The binder covered a mostly helical surface of a TfoX/Sxy family protein from Pseudomonadota, where alanines and aromatic residues lay among many charged side chains. It was a nanobody of 118 residues, with three binding loops, CDR1 to CDR3. Everything said here about binding, structures and outcomes alike, was computed rather than measured.

Target sequence: MPAGAKDAHRFDDLFSEFGPIKLRRFFGGEGIYAGDVMIGMVFNNDTIYFKTDAETRKAFDAEKSKPFTFYKGKELVTTTWLSLPDRLYDDPEELAQWARAALKVAEASPTAKKKARKASPASRAPRKQR

Starting nanobody: QVQLQESGGGLVQPGGSLRLSCAASGSPLSRSIMGWYRQVPGKERELVATISSSGTTFFADSARGRFTISRGNAKNTVYLQMNNLKPEDTAVYYCWSYRMGADGSSTWGQGTQVTVSS

Modelled complex:
Amino acid sequence: MPAGAKDAHRFDDLFSEFGPIKLRRFFGGEGIYAGDVMIGMVFNNDTIYFKTDAETRKAFDAEKSKPFTFYKGKELVTTTWLSLPDRLYDDPEELAQWARAALKVAEASPTAKKKARKASPASRAPRKQR
Amino acid sequence: QVQLQESGGGLVQPGGSLRLSCAASGSPLSRSIMGWYRQVPGKERELVATISSSGTTFFADSARGRFTISRGNAKNTVYLQMNNLKPEDTAVYYCWSYRMGADGSSTWGQGTQVTVSS
């Protein structure tokens, strides 16, 4: 591989108890995929963020996790993707449970996961790949 | 199947103390976040305190400095020590547990009444 390319497998050991994942380019960072389902993302110096809902968010808040934020023009947008607690980077067994919860959340949002995979990435990716 | 059994509620004078206990049965709680919510009639439940599986604690502003939360040695029991109680602390206190996972969900106790009255 050319020098400077990020290792696409750098999180494989971390997710070993969850199962196989793929990292795919996602606007300035990477999406974390279980199969075709995006369960998380990587931004801000390899910080992992997981998809949450109102219920799973309670666990993230209890760990004082931070939401991923970004600017849309001048507006600061706060997302419901929350940072993985630092302690889980050394605990693949528990991380797997948090990843399974994120997968359940992503699967419960069918329009976002299926349509974003086909429509949104195409509008940002080179369309000549068709 | 997790079941939560609360105890320690009651009537206390302002400035007094109570210790709430929550015993969990069923599944092991080694990976559960546990905590306490409270509810005043006509209002939504509000968070009081939580303790993560690793022992990290969080307190609502109304509880900070007056309440402490801890787990028992086997981690199947959670305690809320409430000191310097005020009339505003009068509420039904619910034990709460959540385990992250594919089958994760909140489990709630039946609630225990705390009344702070002169």
């Amino acid at each position: 591989m050319p020098a400077g390319a990020k290792d696409a497998h750098r999180f494989d050991d971390l997710f070993s108890e969850f199962g196989p994942i793929k990292l795919r380019r996602f606007f300035g960072g990477e999406g974390i995929y279980a199969g075709d389902v995006m369960i998380g993302m990587v931004f801000n110096n390899d910080t992992i963020y997981f998809k949450t809902d109102a219920e799973t968010r309670k666990a993230f808040d209890a760990e004082k996790s931070k939401p991923f934020t970004f600017y849309k023009g001048k507006e600061l947008v706060t997302t419901t993707w929350l940072s993985l607690p630092d302690r889980l980077y050394d605990d693949p067994e528990e991380l797997a449970q948090w990843a399974r919860a994120a997968l359940k959340v992503a699967e419960a949002s069918p329009t976002a996961k299926k349509k974003a995979r086909k429509a949104s990435p195409a509008s940002r990716a080179p369309r000549k790949q068709r | 199947q997790v079941q939560l059994q609360e105890s320690g509620g009651g009537l206390v004078q302002p400035g007094g103390s109570l210790r709430l206990s929550c015993a969990a049965s069923g599944s092991p709680l080694s990976r559960s976040i546990m905590g306490w919510y409270r509810q005043v009639p006509g209002k939504e439940r509000e968070l009081v305190a939580t303790i993560s599986s690793s022992g990290t604690t969080f307190f609502a502003d109304s509880a900070r400095g007056r309440f402490t939360i801890s787990r028992g040695n086997a981690k199947n029991t959670v305690y809320l020590q409430m000191n310097n109680l005020k009339p505003e602390d009068t509420a039904v206190y619910y034990c709460w547990s959540y385990r992250m996972g594919a089958d994760g969900s909140s489990t709630w106790g039946q609630g225990t009444q705390v009344t702070v009255s002169s």

Residues are numbered sequentially along each chain, not by an antibody scheme. At the start, the binder's CDR3 lay against the target's E55 to F60 and W98 to K104, CDR2 reached the target's R87, and R31 of CDR1 formed a salt bridge with the target's E93. Each mutant was compared with the working design, the best up to that point.

## Mutant 1: positions 50 and 106

The substitutions were T to Y at position 50, which grazed the target's A62, and S to Y at position 106, whose backbone and side chain hydrogen-bonded to the target's E55. The mutant was strongly disfavored by the calculation. No reliable binding arrangement emerged, perhaps because an aromatic ring was too bulky at one or both sites.

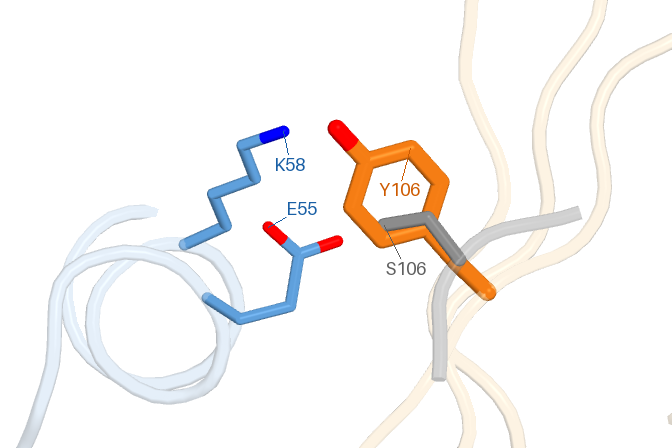
S to Y at position 106, overlaid on the working design's pose near target E55 and K58, with the old side chain gray, the new one orange and target residues blue. Dashes in these pictures mark polar contacts in a single prediction; some don't hold up in repeat predictions, and the text doesn't count them.

## Mutant 2: positions 100 and 101

In CDR3, M to I at position 100 replaced a side chain resting on the target's T56, F60, W98 and A101. G to S at position 101 changed a residue that only brushed the target's Q97 and A101. The modelled interface improved, and this became the working design.

The binder's I100 kept all of methionine's partners and added the target's A59. Its S101 remained peripheral, while its A102 now packed against the target's R100. A branched, less flexible side chain may have suited this hydrophobic patch, although serine could also have helped by restricting the loop.

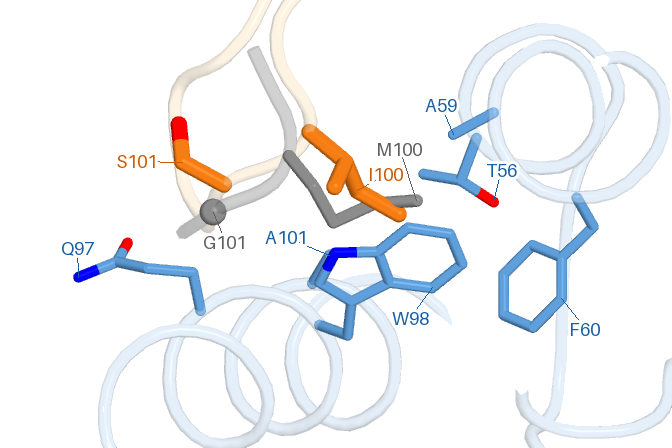
M to I at position 100 and G to S at position 101, with target T56, A59, F60, Q97, W98 and A101.

## Mutant 3: positions 101 and 102

S to T at position 101, at the edge of the interface, accompanied A to T at position 102. That alanine had rested on the target's R100 and made a backbone hydrogen bond to its K104. The result was a much poorer predicted binder, with no dependable placement. Threonine branches close to the backbone, so two in succession may have distorted the loop.

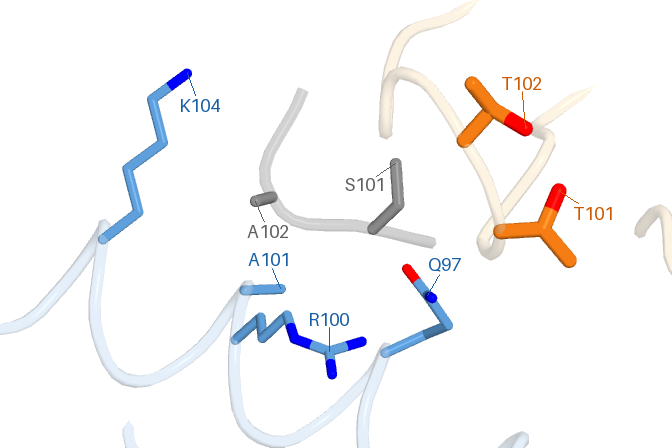
S to T at position 101 and A to T at position 102, overlaid on the working design's pose near target Q97, R100, A101 and K104.

## Mutant 4: positions 33 and 101

I to W at position 33 enlarged a CDR1 residue lying on the target's A59 and A62, and S to D at position 101 put a charge beside the target's Q97 and A101. The calculation heavily disfavored the pair and could not position the binder with confidence. Alanines let a partner approach a helix closely, which probably left little room for tryptophan, though the aspartate may have contributed.

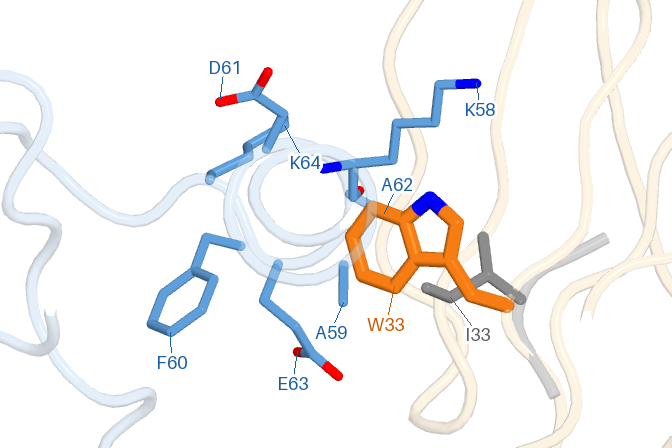
I to W at position 33, overlaid on the working design's pose along target K58 to K64.

## Mutant 5: positions 53 and 58

In CDR2, S to N at position 53 altered a hydrogen-bond partner of the target's R87, and F to Y at position 58 added a hydroxyl to a ring that skimmed the target's D61. Predicted binding deteriorated sharply, leaving no trustworthy complex. Asparagine can hydrogen-bond too, but its longer reach may not have suited the spacing.

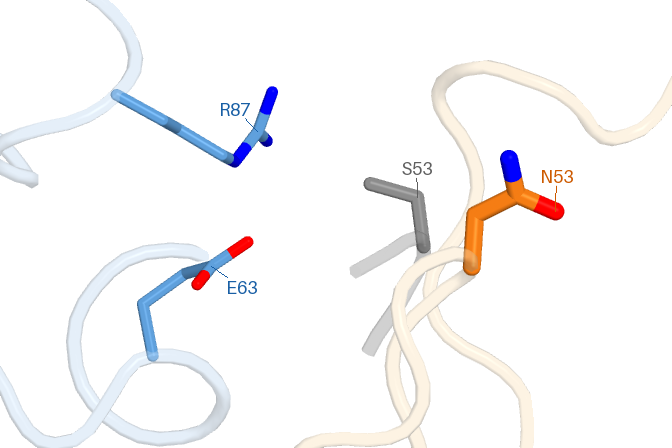
S to N at position 53, overlaid on the working design's pose near target E63 and R87.

## Mutant 6: positions 54 and 96

S to Y at position 54 replaced a serine that, in the working design, hydrogen-bonded to the target's E63. W to Y at position 96 shrank a ring lying against the target's K58. This was a far poorer predicted binder, and its placement was uncertain. Tyrosine would hold its hydroxyl much farther out than serine, and might cover the lysine's hydrocarbon stem less well than tryptophan.

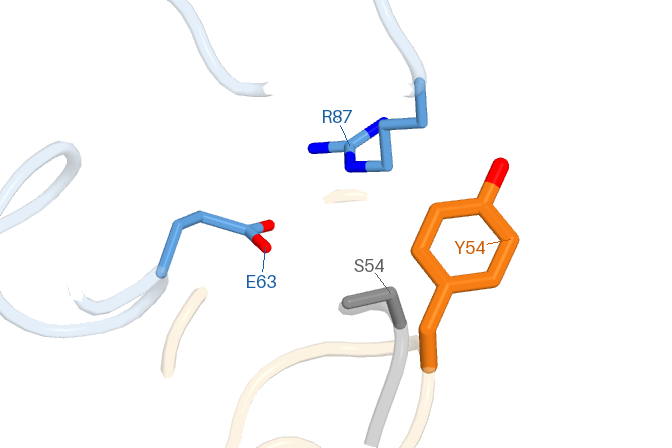
S to Y at position 54, overlaid on the working design's pose near target E63 and R87.

## Mutant 7: positions 98 and 101

Y to N at position 98 removed a ring spread across the target's E55, T56 and A59, while S to A at position 101 removed a hydroxyl near the target's Q97 and A101. The mutant was strongly disfavored, and no convincing complex was predicted. Losing the broad aromatic surface seemed the likelier cause, since a small amide could hardly replace it.

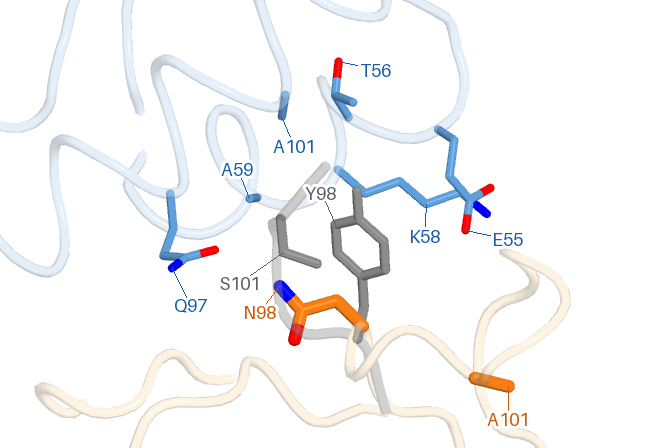
Y to N at position 98 and S to A at position 101, overlaid on the working design's pose near target E55, T56, A59, Q97 and A101.

## Mutant 8: positions 54 and 101

S to G at position 54 deleted the side chain bonded to the target's E63, and S to R at position 101 introduced a long cation near the target's Q97 and A101. The modelled interface deteriorated greatly.

The binder moved to a different pose. Its G54 backbone bonded to the target's D13, and its R101 lay against the target's D46, T47 and Y89, forming a salt bridge with D86. These contacts came at the expense of the original arrangement and evidently did not compensate.

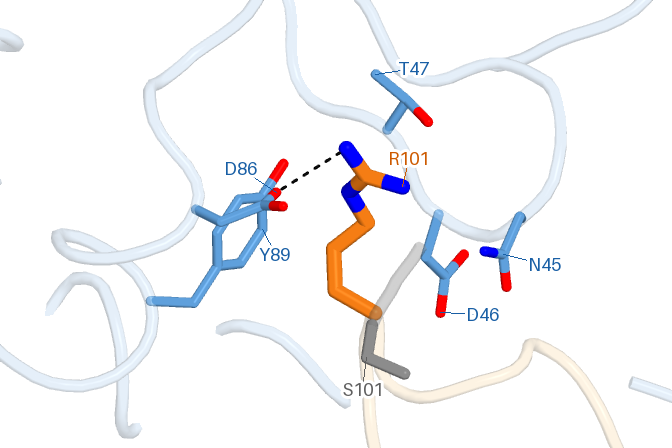
S to R at position 101, with the working design overlaid on the mutant's pose near target D46, T47, D86 and Y89.

## Mutant 9: positions 100 and 106

I to E at position 100 placed an acid where isoleucine had met the target's T56, A59, F60, W98 and A101. S to L at position 106 removed the hydroxyl bonded to the target's E55. A much poorer predicted binder resulted.

Again the pose changed: the binder's E100 paired with the target's K72, and its L106 settled on the target's M41, F68 and W81. Burying a charge is costly and leucine's side chain cannot hydrogen-bond, so both probably mismatched their original sites.

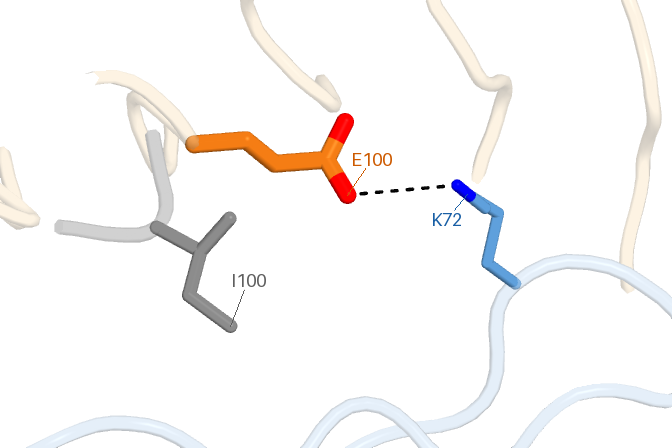
I to E at position 100, with the working design overlaid on the mutant's pose near target K72.

## Mutant 10: positions 33 and 58

I to V at position 33 shortened the residue on the target's A59 and A62, and F to V at position 58 replaced the ring skimming the target's D61. The calculation favored this mutant, and both valines were carried forward in the working design.

The binder's V33 kept only the target's A62, while its V58 packed against the target's A62 and K64. A backbone hydrogen bond from the binder's T57 to that lysine was lost. Compact side chains may have seated better around the alanine, but neither valine was tested alone.

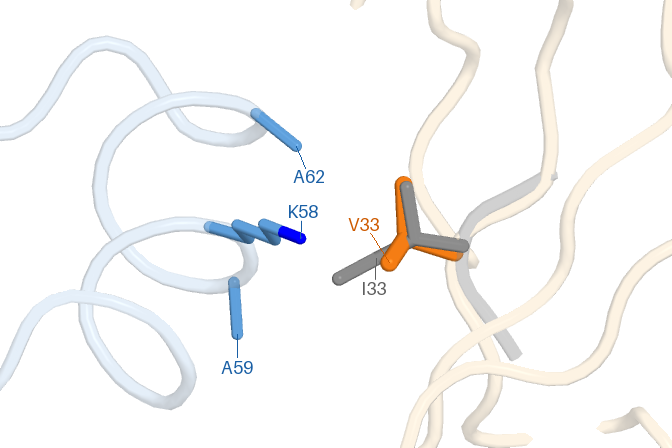
I to V at position 33, with target K58, A59 and A62.

## Mutant 11: positions 54 and 101

S to N at position 54 lengthened the partner of the target's E63, and S to Y at position 101 added a ring beside the target's Q97 and A101. The pair was heavily disfavored by the calculation, which found no reliable pose. Either site may have needed a small residue.

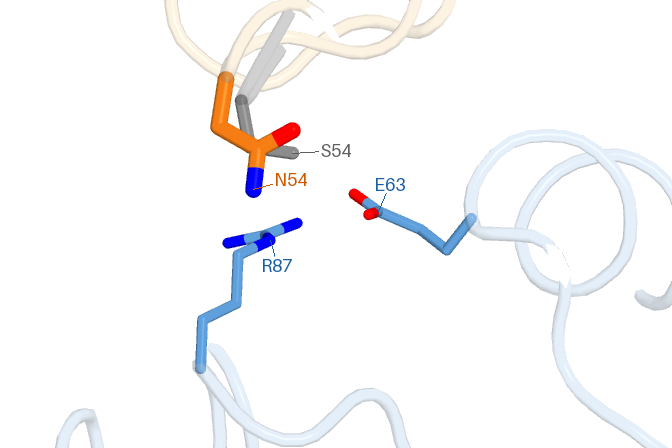
S to N at position 54, overlaid on the working design's pose near target E63 and R87.

## Mutant 12: positions 50 and 54

Two charges entered CDR2: T to D at position 50, on the fringe of the target's A62, and S to R at position 54, the partner of the target's E63. Predicted binding was far poorer, with no clear placement. Arginine might have paired with E63, but the target's positive R87 was also close, and the aspartate may have been awkward to bury.

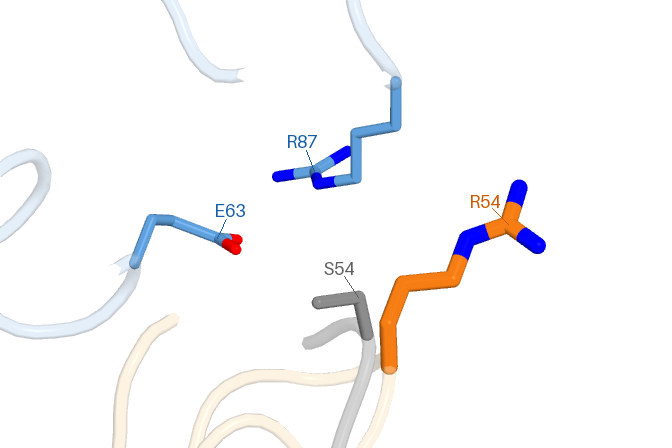
S to R at position 54, overlaid on the working design's pose near target E63 and R87.

## Mutant 13: positions 58 and 105

V to M at position 58 lengthened the residue on the target's A62 and K64, and S to G at position 105 changed one that only grazed the target's E55. The modelled interface deteriorated.

The binder's M58 kept K64 but lost A62, its G105 made no lasting contact, and its S106 lost the backbone bond to E55. Its V33 gained the target's A59 and its Y98 bonded to the E55 backbone, without making up the difference. Glycine may have loosened CDR3, or methionine may have fitted less snugly.

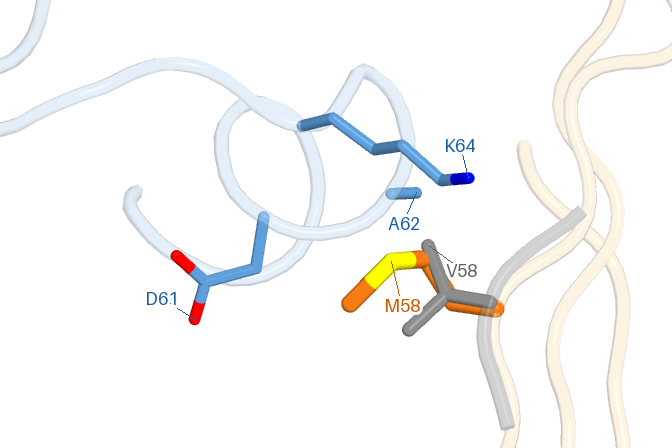
V to M at position 58, with target D61, A62 and K64.

## Mutant 14: positions 100 and 105

I to V at position 100 trimmed one carbon from the residue filling the target's hydrophobic patch, and S to N at position 105 enlarged the one brushing the target's E55. The mutant was a much poorer predicted binder.

The binder's V100 retained only the target's W98, losing T56, A59, F60 and A101, while its N105 stayed marginal. In CDR2, S52 also lost its packing on the target's A62 and its bond to E63. Valine was probably too short to span the patch.

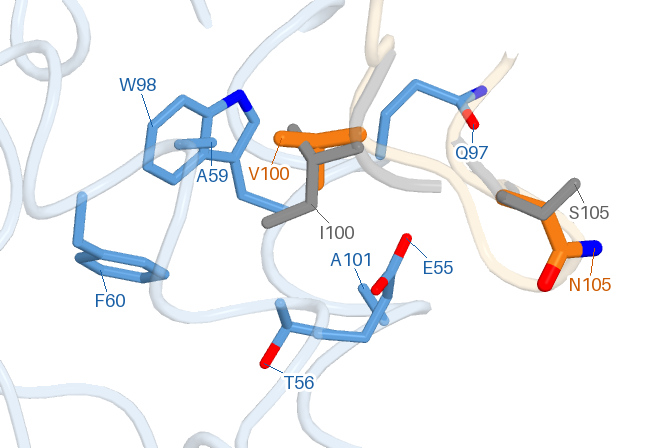
I to V at position 100 and S to N at position 105, with target E55, T56, A59, F60, W98 and A101.

## Mutant 15: positions 50 and 106

T to S at position 50 removed a methyl group near the target's A62, and S to N at position 106 changed the residue bonded to the target's E55 through both backbone and side chain. The calculation disfavored the mutant.

The binder's S50 still grazed A62. Its N106 bonded to the target's E55 and K58 but lost the backbone bond. Its Y98 shifted its packing from E55 to K58 and bonded to the E55 backbone, and its T57 regained the bond to the target's K64. With so many gains, the contacts did not clearly explain the result.

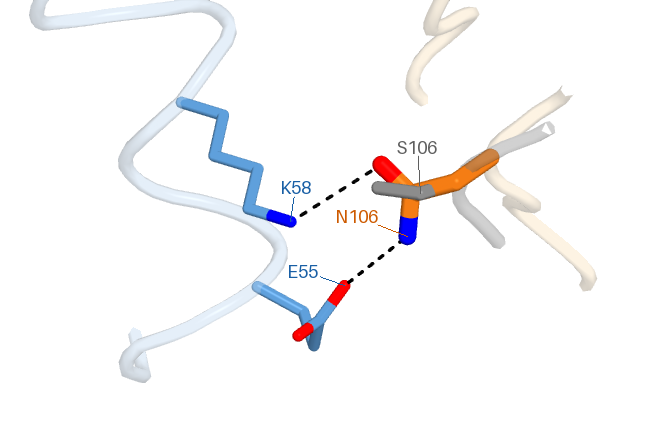
S to N at position 106, with target E55 and K58.

## Mutant 16: positions 54 and 56

S to R at position 54, the partner of the target's E63, was now paired with T to D at position 56, which had rested on the target's E63 and K64. This was a poorer predicted binder.

The binder's R54 lay against the target's R87 and its D56 near the target's E63, putting each beside a like charge. Hydrogen bonds from the binder's S52 to E63 and S53 to R87 disappeared. Repulsion probably disturbed this polar network.

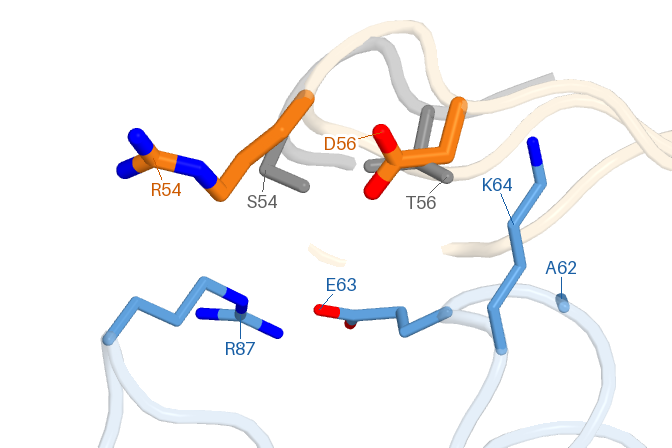
S to R at position 54 and T to D at position 56, with target A62, E63, K64 and R87.

## What the predictions favored

The best design was mutant 10, a far better predicted binder than the start, with a confidently modelled interface. It carried I to V at position 33, F to V at position 58, M to I at position 100 and G to S at position 101.

Final nanobody: QVQLQESGGGLVQPGGSLRLSCAASGSPLSRSVMGWYRQVPGKERELVATISSSGTTVFADSARGRFTISRGNAKNTVYLQMNNLKPEDTAVYYCWSYRISADGSSTWGQGTQVTVSS

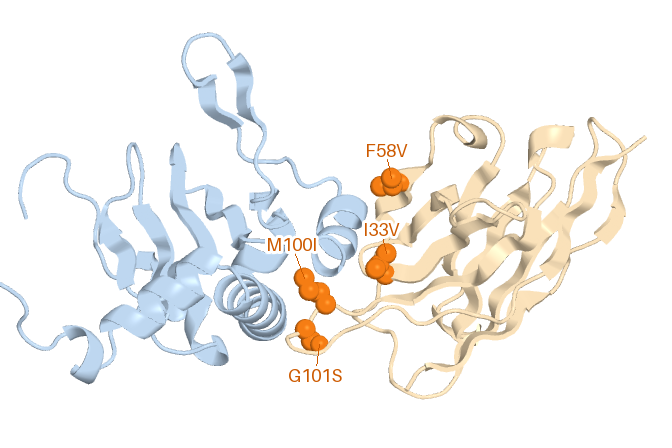
The whole final complex, with the target pale blue, the binder pale orange and the side chains that differ from the start as orange spheres.

Because substitutions always came in pairs, individual preferences remained inferences. The predictions favored a hydrophobic residue at binder position 100 long enough to span the target's T56, A59, F60, W98 and A101, with isoleucine in the best design. Beside it, the binder's aromatic W96 and Y98 covered the helix from the target's E55 to A59, and compact valines at binder positions 33 and 58 met the target's A62.

Around this core, the predictions favored small residues. Serines at binder positions 52 and 54 bonded to the target's E63, at 53 to its R87 and at 106 to its E55. The binder's A102 offered its backbone to the target's K104, next to a small S101, and the binder's neutral T56 rested on the target's E63 and K64. The binder's R31, never varied, ended up paired with the target's D91 and E94.

The changes to avoid, by these predictions, were added bulk at the small positions, loss of the ring at binder position 98, a shorter or charged residue at binder position 100, and CDR2 charges that faced like charges on the target's E63 or R87.